# Swaps in a minibinder against a DUF971 domain-containing protein

The target was a DUF971 domain-containing protein from a Chloroflexota bacterium.

Target sequence: MMQITWEGGHVSSYRGEQLRWACPCAECRGEAGAPGRLSRVRNLPDEELRIQDVTLVGQYALQIRFDSGHATGLYSFSYLRSLDRADRPG

Starting binder: GEKVLRIRTGPDEVLEIPYSELRALLRRLGPVGGETYRFRFRDPNDPEDAIYDRTVIIRRADPNDPNTARVTETVFRNGRFFPAFSVDLDLSNQ

Predicted structure:
Amino acid sequence: MMQITWEGGHVSSYRGEQLRWACPCAECRGEAGAPGRLSRVRNLPDEELRIQDVTLVGQYALQIRFDSGHATGLYSFSYLRSLDRADRPG
Amino acid sequence: GEKVLRIRTGPDEVLEIPYSELRALLRRLGPVGGETYRFRFRDPNDPEDAIYDRTVIIRRADPNDPNTARVTETVFRNGRFFPAFSVDLDLSNQ
Repeated sequence: MMQITWEGGHVSSYRGEQLRWACPCAECRGEAGAPGRLSRVRNLPDEELRIQDVTLVGQYALQIRFDSGHATGLYSFSYLRSLDRADRPG
Repeated sequence: GEKVLRIRTGPDEVLEIPYSELRALLRRLGPVGGETYRFRFRDPNDPEDAIYDRTVIIRRADPNDPNTARVTETVFRNGRFFPAFSVDLDLSNQ
């Protein structure tokens, strides 16, 4: 599990599986009209879903590395915040 | 290979801590102990030439289980607070 404490004190929680399936990298999500790799699979092995580390990169993004070695996703804080809103009614 | 925790210590610098060393550290720290790392660096790729002040705290996520880590990072950029983040890691699998 990963947690973020935002300015103002709100806390967001993210499971490894949620972050893996939401990976924003071009391979996973697709680009230029091509479908991403994750749209072509139904399940991932457990090692793809376990977080190995989280590193702040640039000004506003987290690099998340999974036990499988997948680490190409850069999750901006704004993107992570949008995942919270997607999980909530309204 | 052995799983590692990577901690960014500079714009092009990373400290890698193997999971085996994390488990040993967490055993020594006990249920409530923590290890603190602090890094202060200027990032030349930041368009504002910012100074980053990062604090990383490592402790057990479950006080009764030294194979569980909670890694918490707080960051200030030019004196302004970034969101703090933490991750809980399962160190029982290599």

All structures and binding outcomes described here were predicted by computer, and none was measured.

## 1. Position 8

The first mutant had serine in place of the binder's Arg8, and its predicted affinity matched that of the starting design. The arginine, on the first strand, had rested against the target's Thr55, which serine hardly reached. That contact appeared dispensable, and the starting design remained the current lead.

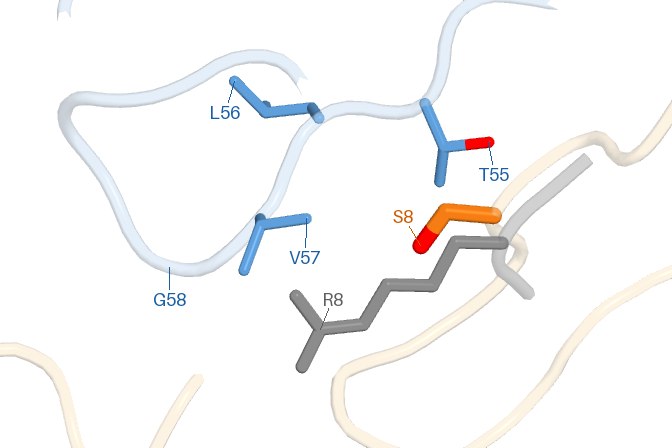
Serine in place of Arg8 near the target's Thr55 and Leu56, with the old side chain gray, the new one orange and target residues blue. In every panel, a dashed line is a polar contact in that particular model; the text counts only contacts that most of the models share.

## 2. Positions 73 and 87

Once valine was introduced in place of Glu73 and lysine in place of Val87, the binder became far weaker in the prediction, with no reliable placement on the target. Glu73 had only grazed the target's Leu56, but Val87, on the sixth strand, had sat against the target's Ile51 and Val54. Burying a charge among such hydrophobic side chains is costly, so lysine was the likelier culprit, though it was not tested alone. Both swaps were dropped.

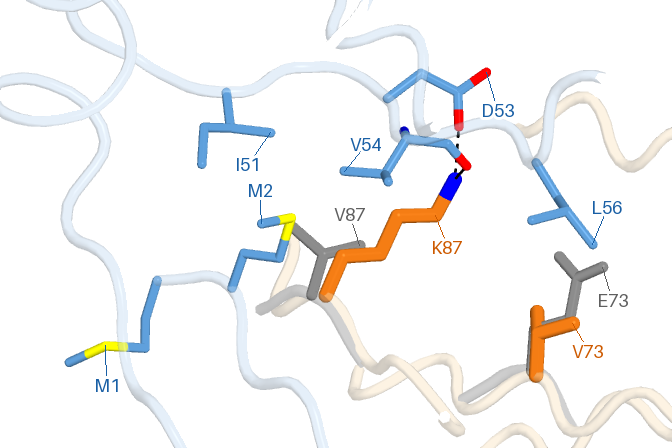
Lysine in place of Val87 and valine in place of Glu73, with the target's Ile51, Val54 and Leu56.

## 3. Positions 8, 54 and 82

For proline in place of Arg8, leucine in place of Arg54 and aspartate in place of Phe82, predicted binding was down. Proline kept the contact with the target's Thr55, but Leu54 lost the arginine's contact with target Leu56. The ring of Phe82 had covered the target's Leu56 and Gln59, whereas the short, charged aspartate only brushed Gln59.

New contacts to that glutamine from the binder's Asp46 and Arg77 did not compensate. Less cover over Leu56 may have mattered, as may proline's poor fit in a strand. The current lead stood.

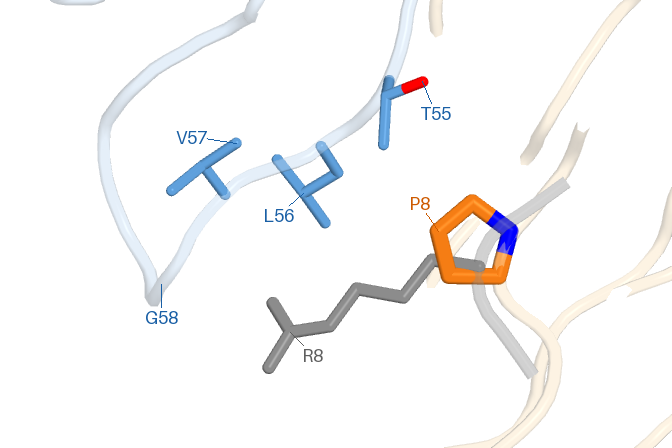
Proline in place of Arg8, beside the target's Thr55 and Leu56.

## 4. Positions 73 and 89

With methionine installed in place of both Glu73 and Leu89, the mutant was predicted to be a far inferior binder and was set aside. Leu89, on the sixth strand, had nestled against the target's Ile51 and Gln52, which the more flexible methionine scarcely met. Met73 found no lasting partner, and the binder's Leu5, Arg6 and Val75 also lost packing. The interface seemed to have loosened broadly, though neither swap could be singled out.

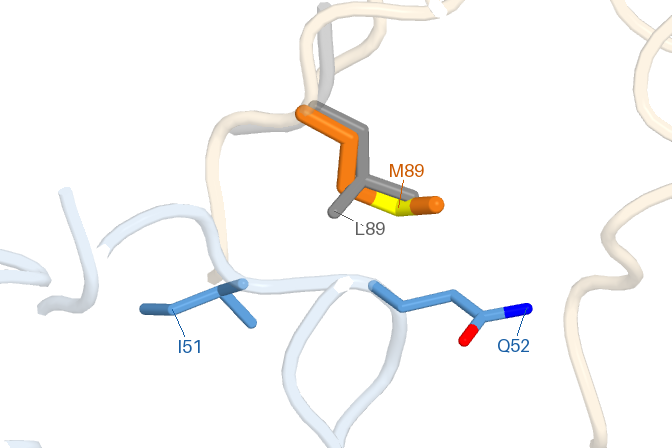
Methionine in place of Leu89, with the target's Ile51 and Gln52.

## 5. Position 38

Glutamate in place of Arg38 gave about the same predicted affinity. Neither residue, on the third strand, engaged the target consistently, which probably explained why reversing the charge mattered so little. The binder's Phe82 picked up a contact with target Phe77, but the current lead was unchanged.

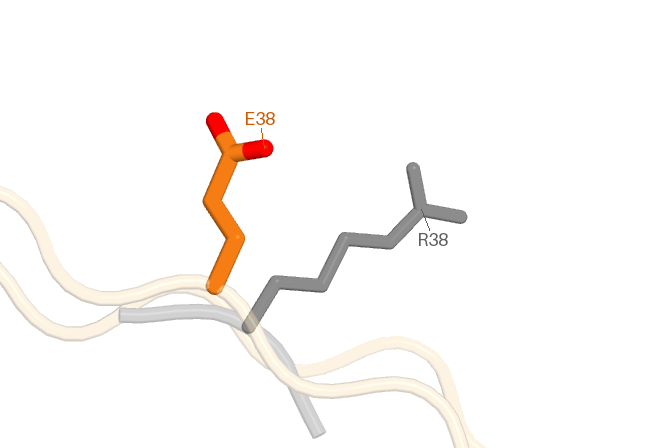
Glutamate in place of Arg38, with no target residue near enough to draw.

## 6. Positions 52, 83 and 85

The next mutant carried methionine in place of Tyr52, aspartate in place of Pro83 and methionine in place of Phe85. Its predicted affinity was greatly diminished, and it could not be docked with confidence.

Tyr52 had lain at the fringe of the target's Gly58 and Gln59. On the sixth strand, Pro83 had met the target's Trp6 and Phe77, while Phe85 had lodged among its Val54, Leu56 and Leu62. A charge facing aromatic rings and a missing ring in a hydrophobic patch were both plausible causes. None of the swaps was kept.

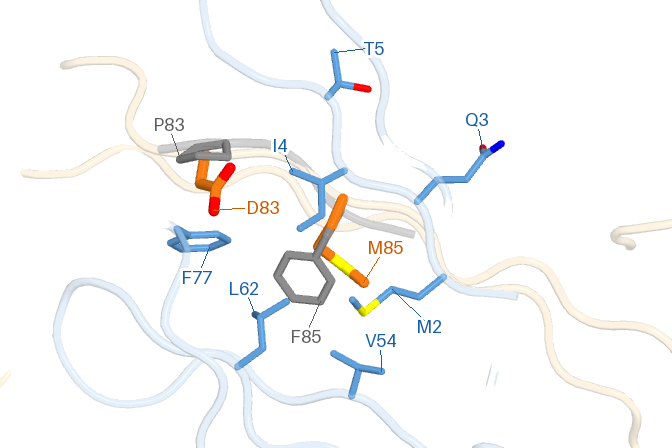
Methionine in place of Phe85 and aspartate in place of Pro83, laid onto the earlier design's pose beside the target's Val54, Leu62 and Phe77.

## 7. Positions 36, 41 and 84

Once isoleucine was put in place of Thr36, tyrosine in place of Phe41 and serine in place of Ala84, the binder was predicted to bind more tightly. Positions 36 and 41, on the third strand, had no persistent target contact before or after. Ser84 kept alanine's backbone hydrogen bonding with the target's Thr5.

The differences lay nearby. The binder's Phe81 settled against target Thr5 and Trp6, and its Phe82 against target Phe77, while its Val75 and Phe85 left target Leu56. The sixth strand may have reseated, but no single swap could be credited. This mutant became the current lead.

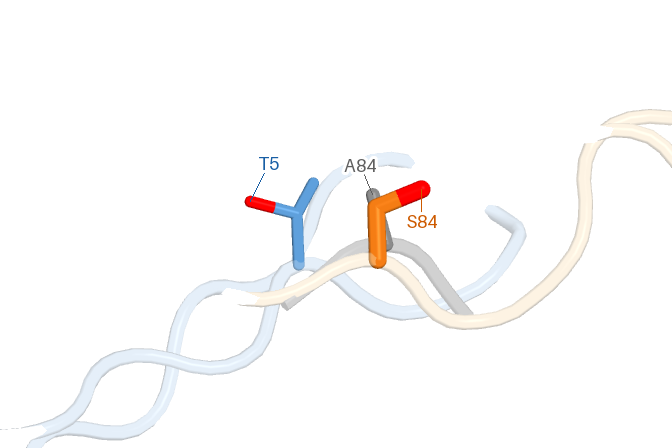
Serine in place of Ala84, beside the target's Thr5.

## 8. Position 81

For tryptophan in place of Phe81, predicted binding was flat. Phenylalanine had lain along the target's Thr5, Trp6 and Glu7. Tryptophan gave up the Trp6 contact but added a hydrogen bond to the Thr5 backbone, apparently an even trade. Phe81 stayed.

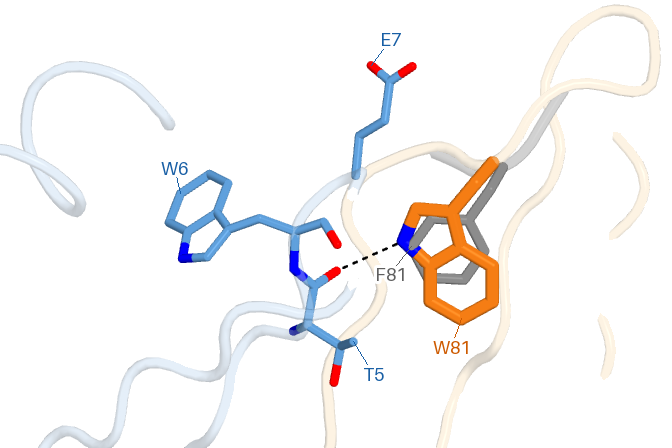
Tryptophan in place of Phe81, with the target's Thr5, Trp6 and Glu7.

## 9. Positions 19 and 54

With leucine in place of both Tyr19 and Arg54, the mutant was modelled as a superior binder and became the current lead. Tyr19, on the first helix, had leaned on the target's Gln52 and hydrogen-bonded to its backbone. Arg54, on the fourth strand, had touched target Leu56. Neither leucine held a target contact, so any benefit was presumably indirect.

The binder's Phe85 regained Leu56, and its Lys3 hydrogen-bonded to the backbone of target Asp67. Binder Arg6 exchanged a salt bridge with target Asp53 for a backbone hydrogen bond. Leu54 had also appeared in the third mutant, so that earlier loss more likely came from its companions.

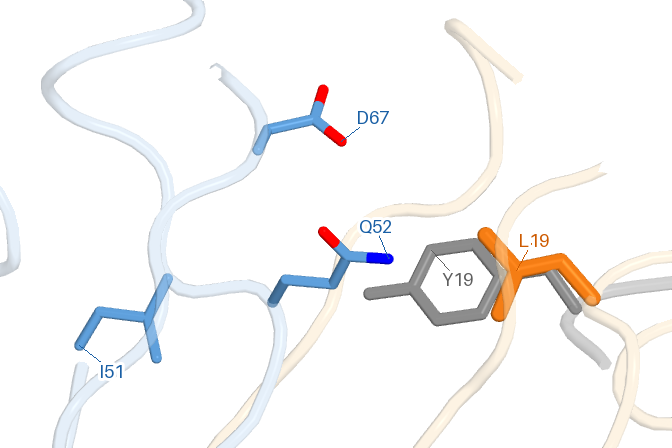
Leucine in place of Tyr19, near the target's Ile51, Gln52 and Asp67.

## 10. Position 85

Methionine in place of Phe85, this time alone, brought a large loss of predicted affinity and left no dependable binding pose. The ring had spanned the target's Val54, Thr55, Leu56 and Leu62. Methionine is also hydrophobic, so the patch seemed to need the breadth and rigidity of the ring. This swap could by itself have accounted for the sixth mutant's collapse, and Phe85 stayed.

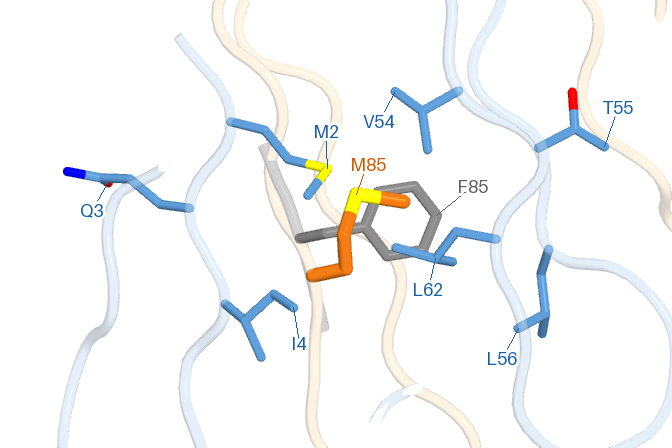
Methionine in place of Phe85, among the target's Val54, Thr55, Leu56 and Leu62.

## 11. Position 3

With histidine in place of Lys3, predicted affinity fell below that of the current lead. From its loop, lysine had lain against the target's Gln52 and reached Asp67, forming a salt bridge and a hydrogen bond to its backbone. Histidine, shorter and mostly uncharged, only hydrogen-bonded to Gln52, and the binder's Val4 lost its backbone hydrogen bond to that residue. Length and positive charge both seemed useful here, and lysine was retained.

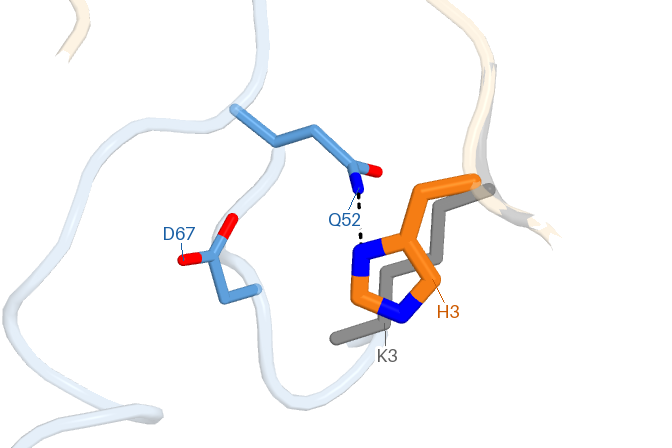
Histidine in place of Lys3, with the target's Gln52 and Asp67.

## 12. Positions 52 and 75

Once phenylalanine was introduced in place of Tyr52 and alanine in place of Val75, the binder became weaker in the prediction. Phe52 preserved the contact with target Leu56 and added one with Gln59. Alanine, however, lost valine's light touch on Leu56, and the binder's Phe85 came off it too. Thinner packing around that leucine was a reasonable explanation, although the swaps were not separated. Neither was carried forward.

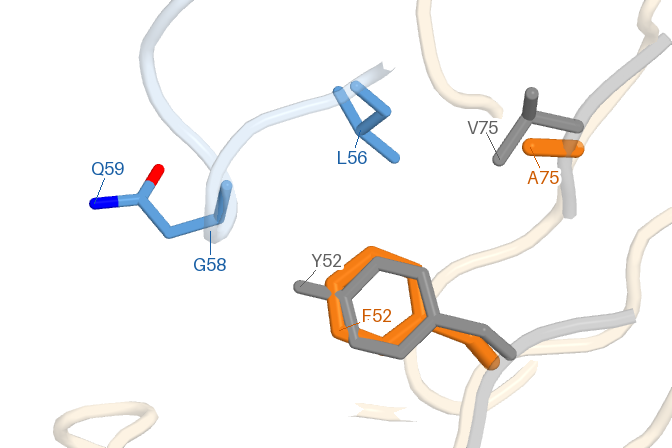
Phenylalanine in place of Tyr52 and alanine in place of Val75, near the target's Leu56 and Gln59.

## 13. Position 94

For histidine in place of Gln94, predicted binding was level. The binder's terminal glutamine had only skimmed the target's Asp67, and histidine hydrogen-bonded to it. Such a bond at a mobile chain end competes with water and probably added little. The current lead stood.

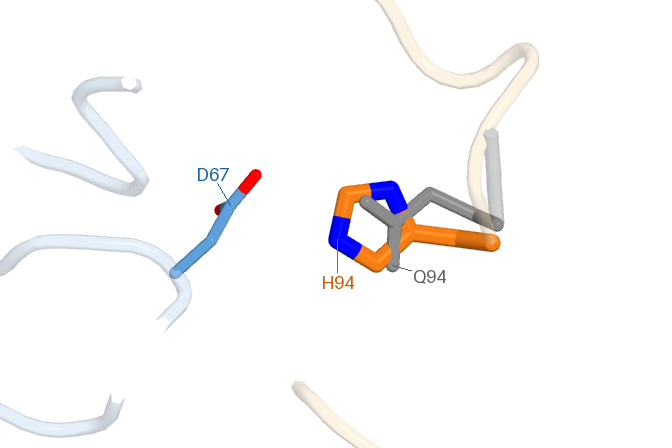
Histidine in place of Gln94, beside the target's Asp67.

## 14. Position 83

With leucine installed in place of Pro83, the mutant was predicted to be a better binder and became the current lead. Proline had met the target's Trp6 and Phe77, and leucine kept only Phe77. The binder's Phe85 now reached target Ile4 and its Val75 returned to target Leu56, while its Phe82 and Val87 gave up Leu56 and Val54, respectively. Leucine suits a strand better than proline does, so it may have let the sixth strand settle while keeping the position hydrophobic.

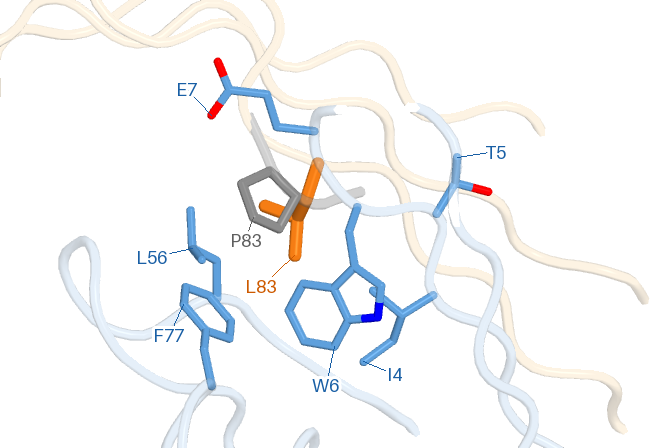
Leucine in place of Pro83, with the target's Ile4, Trp6 and Phe77.

## 15. Positions 5 and 88

Isoleucine in place of Leu5, together with arginine in place of Asp88, left predicted affinity about even, and neither was kept. Isoleucine loosened the first strand's contact with target Asp53. Arg88 preserved the backbone pairing with target Met1, which suggested that the main chain mattered more than the charge there.

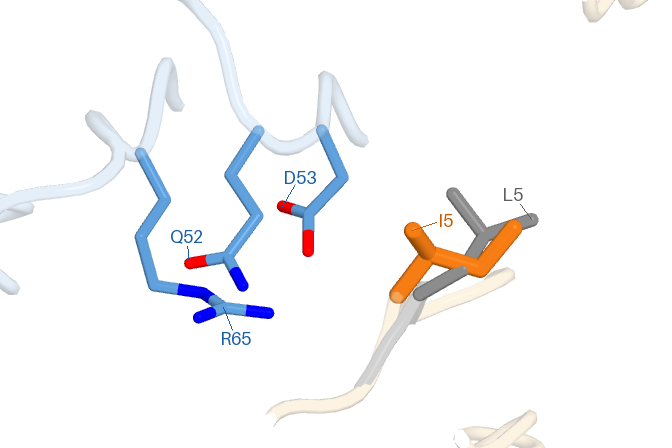
Isoleucine in place of Leu5, near the target's Gln52, Asp53 and Arg65.

## 16. Position 8

With valine in place of Arg8, predicted affinity was essentially retained. In the current lead, arginine hydrogen-bonded to the backbone of target Leu56, whereas valine rested against target Thr55. As with serine, the position seemed tolerant, and the swap was not adopted.

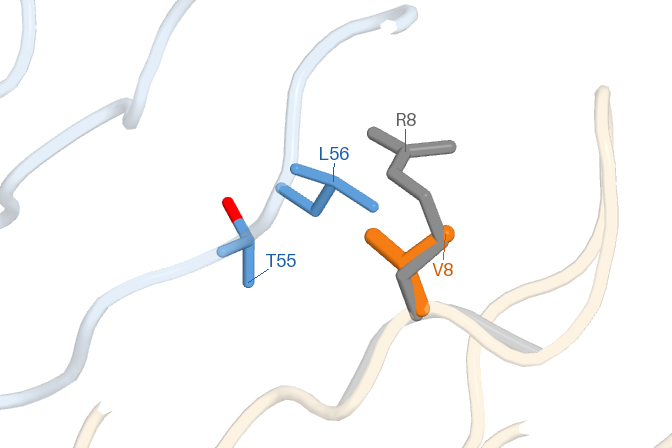
Valine in place of Arg8, with the target's Thr55 and Leu56.

## The final design

The best design was the fourteenth mutant, carrying Leu19, Ile36, Tyr41, Leu54, Leu83 and Ser84. It was predicted to bind far better than the starting design, with a confidently modelled interface.

Final binder: GEKVLRIRTGPDEVLEIPLSELRALLRRLGPVGGEIYRFRYRDPNDPEDAIYDLTVIIRRADPNDPNTARVTETVFRNGRFFLSFSVDLDLSNQ

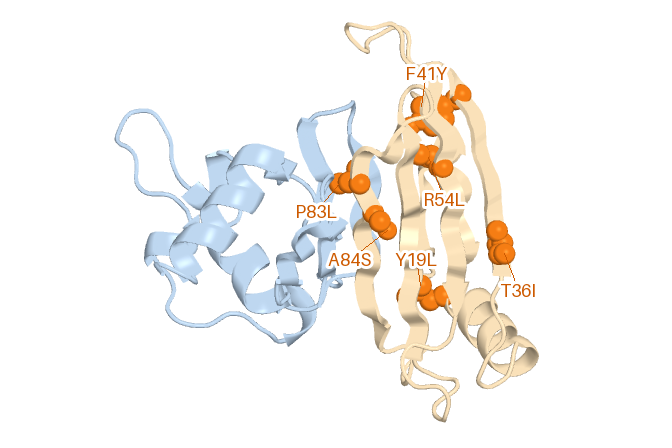
The final complex, with the target pale blue, the binder pale orange and the side chains that differ from the start as orange spheres.

## What this target wants

The predictions favored a binder strand paired with the target's first strand, through the backbones of binder positions 84, 86 and 88 and target Thr5, Gln3 and Met1. Around those positions they favored hydrophobic side chains. The clearest need was phenylalanine at 85, against the target's Ile4, Val54, Leu56 and Leu62. Leucine outdid proline at 83, facing target Phe77, and either aromatic ring tried suited 81. With less certainty, they favored keeping Phe82, Val87 and Leu89, along with the Tyr52 and Val75 that covered target Leu56.

On the polar side, they favored lysine at binder position 3, reaching the target's Gln52 and Asp67, with Val4 and Arg6 hydrogen-bonded alongside. Binder positions 8, 38, 88 and 94 allowed some freedom.

The swaps to avoid were methionine at 85 and histidine at 3. Charges at 82, 83 or 87 also looked unfavorable, though each was tried only alongside other swaps.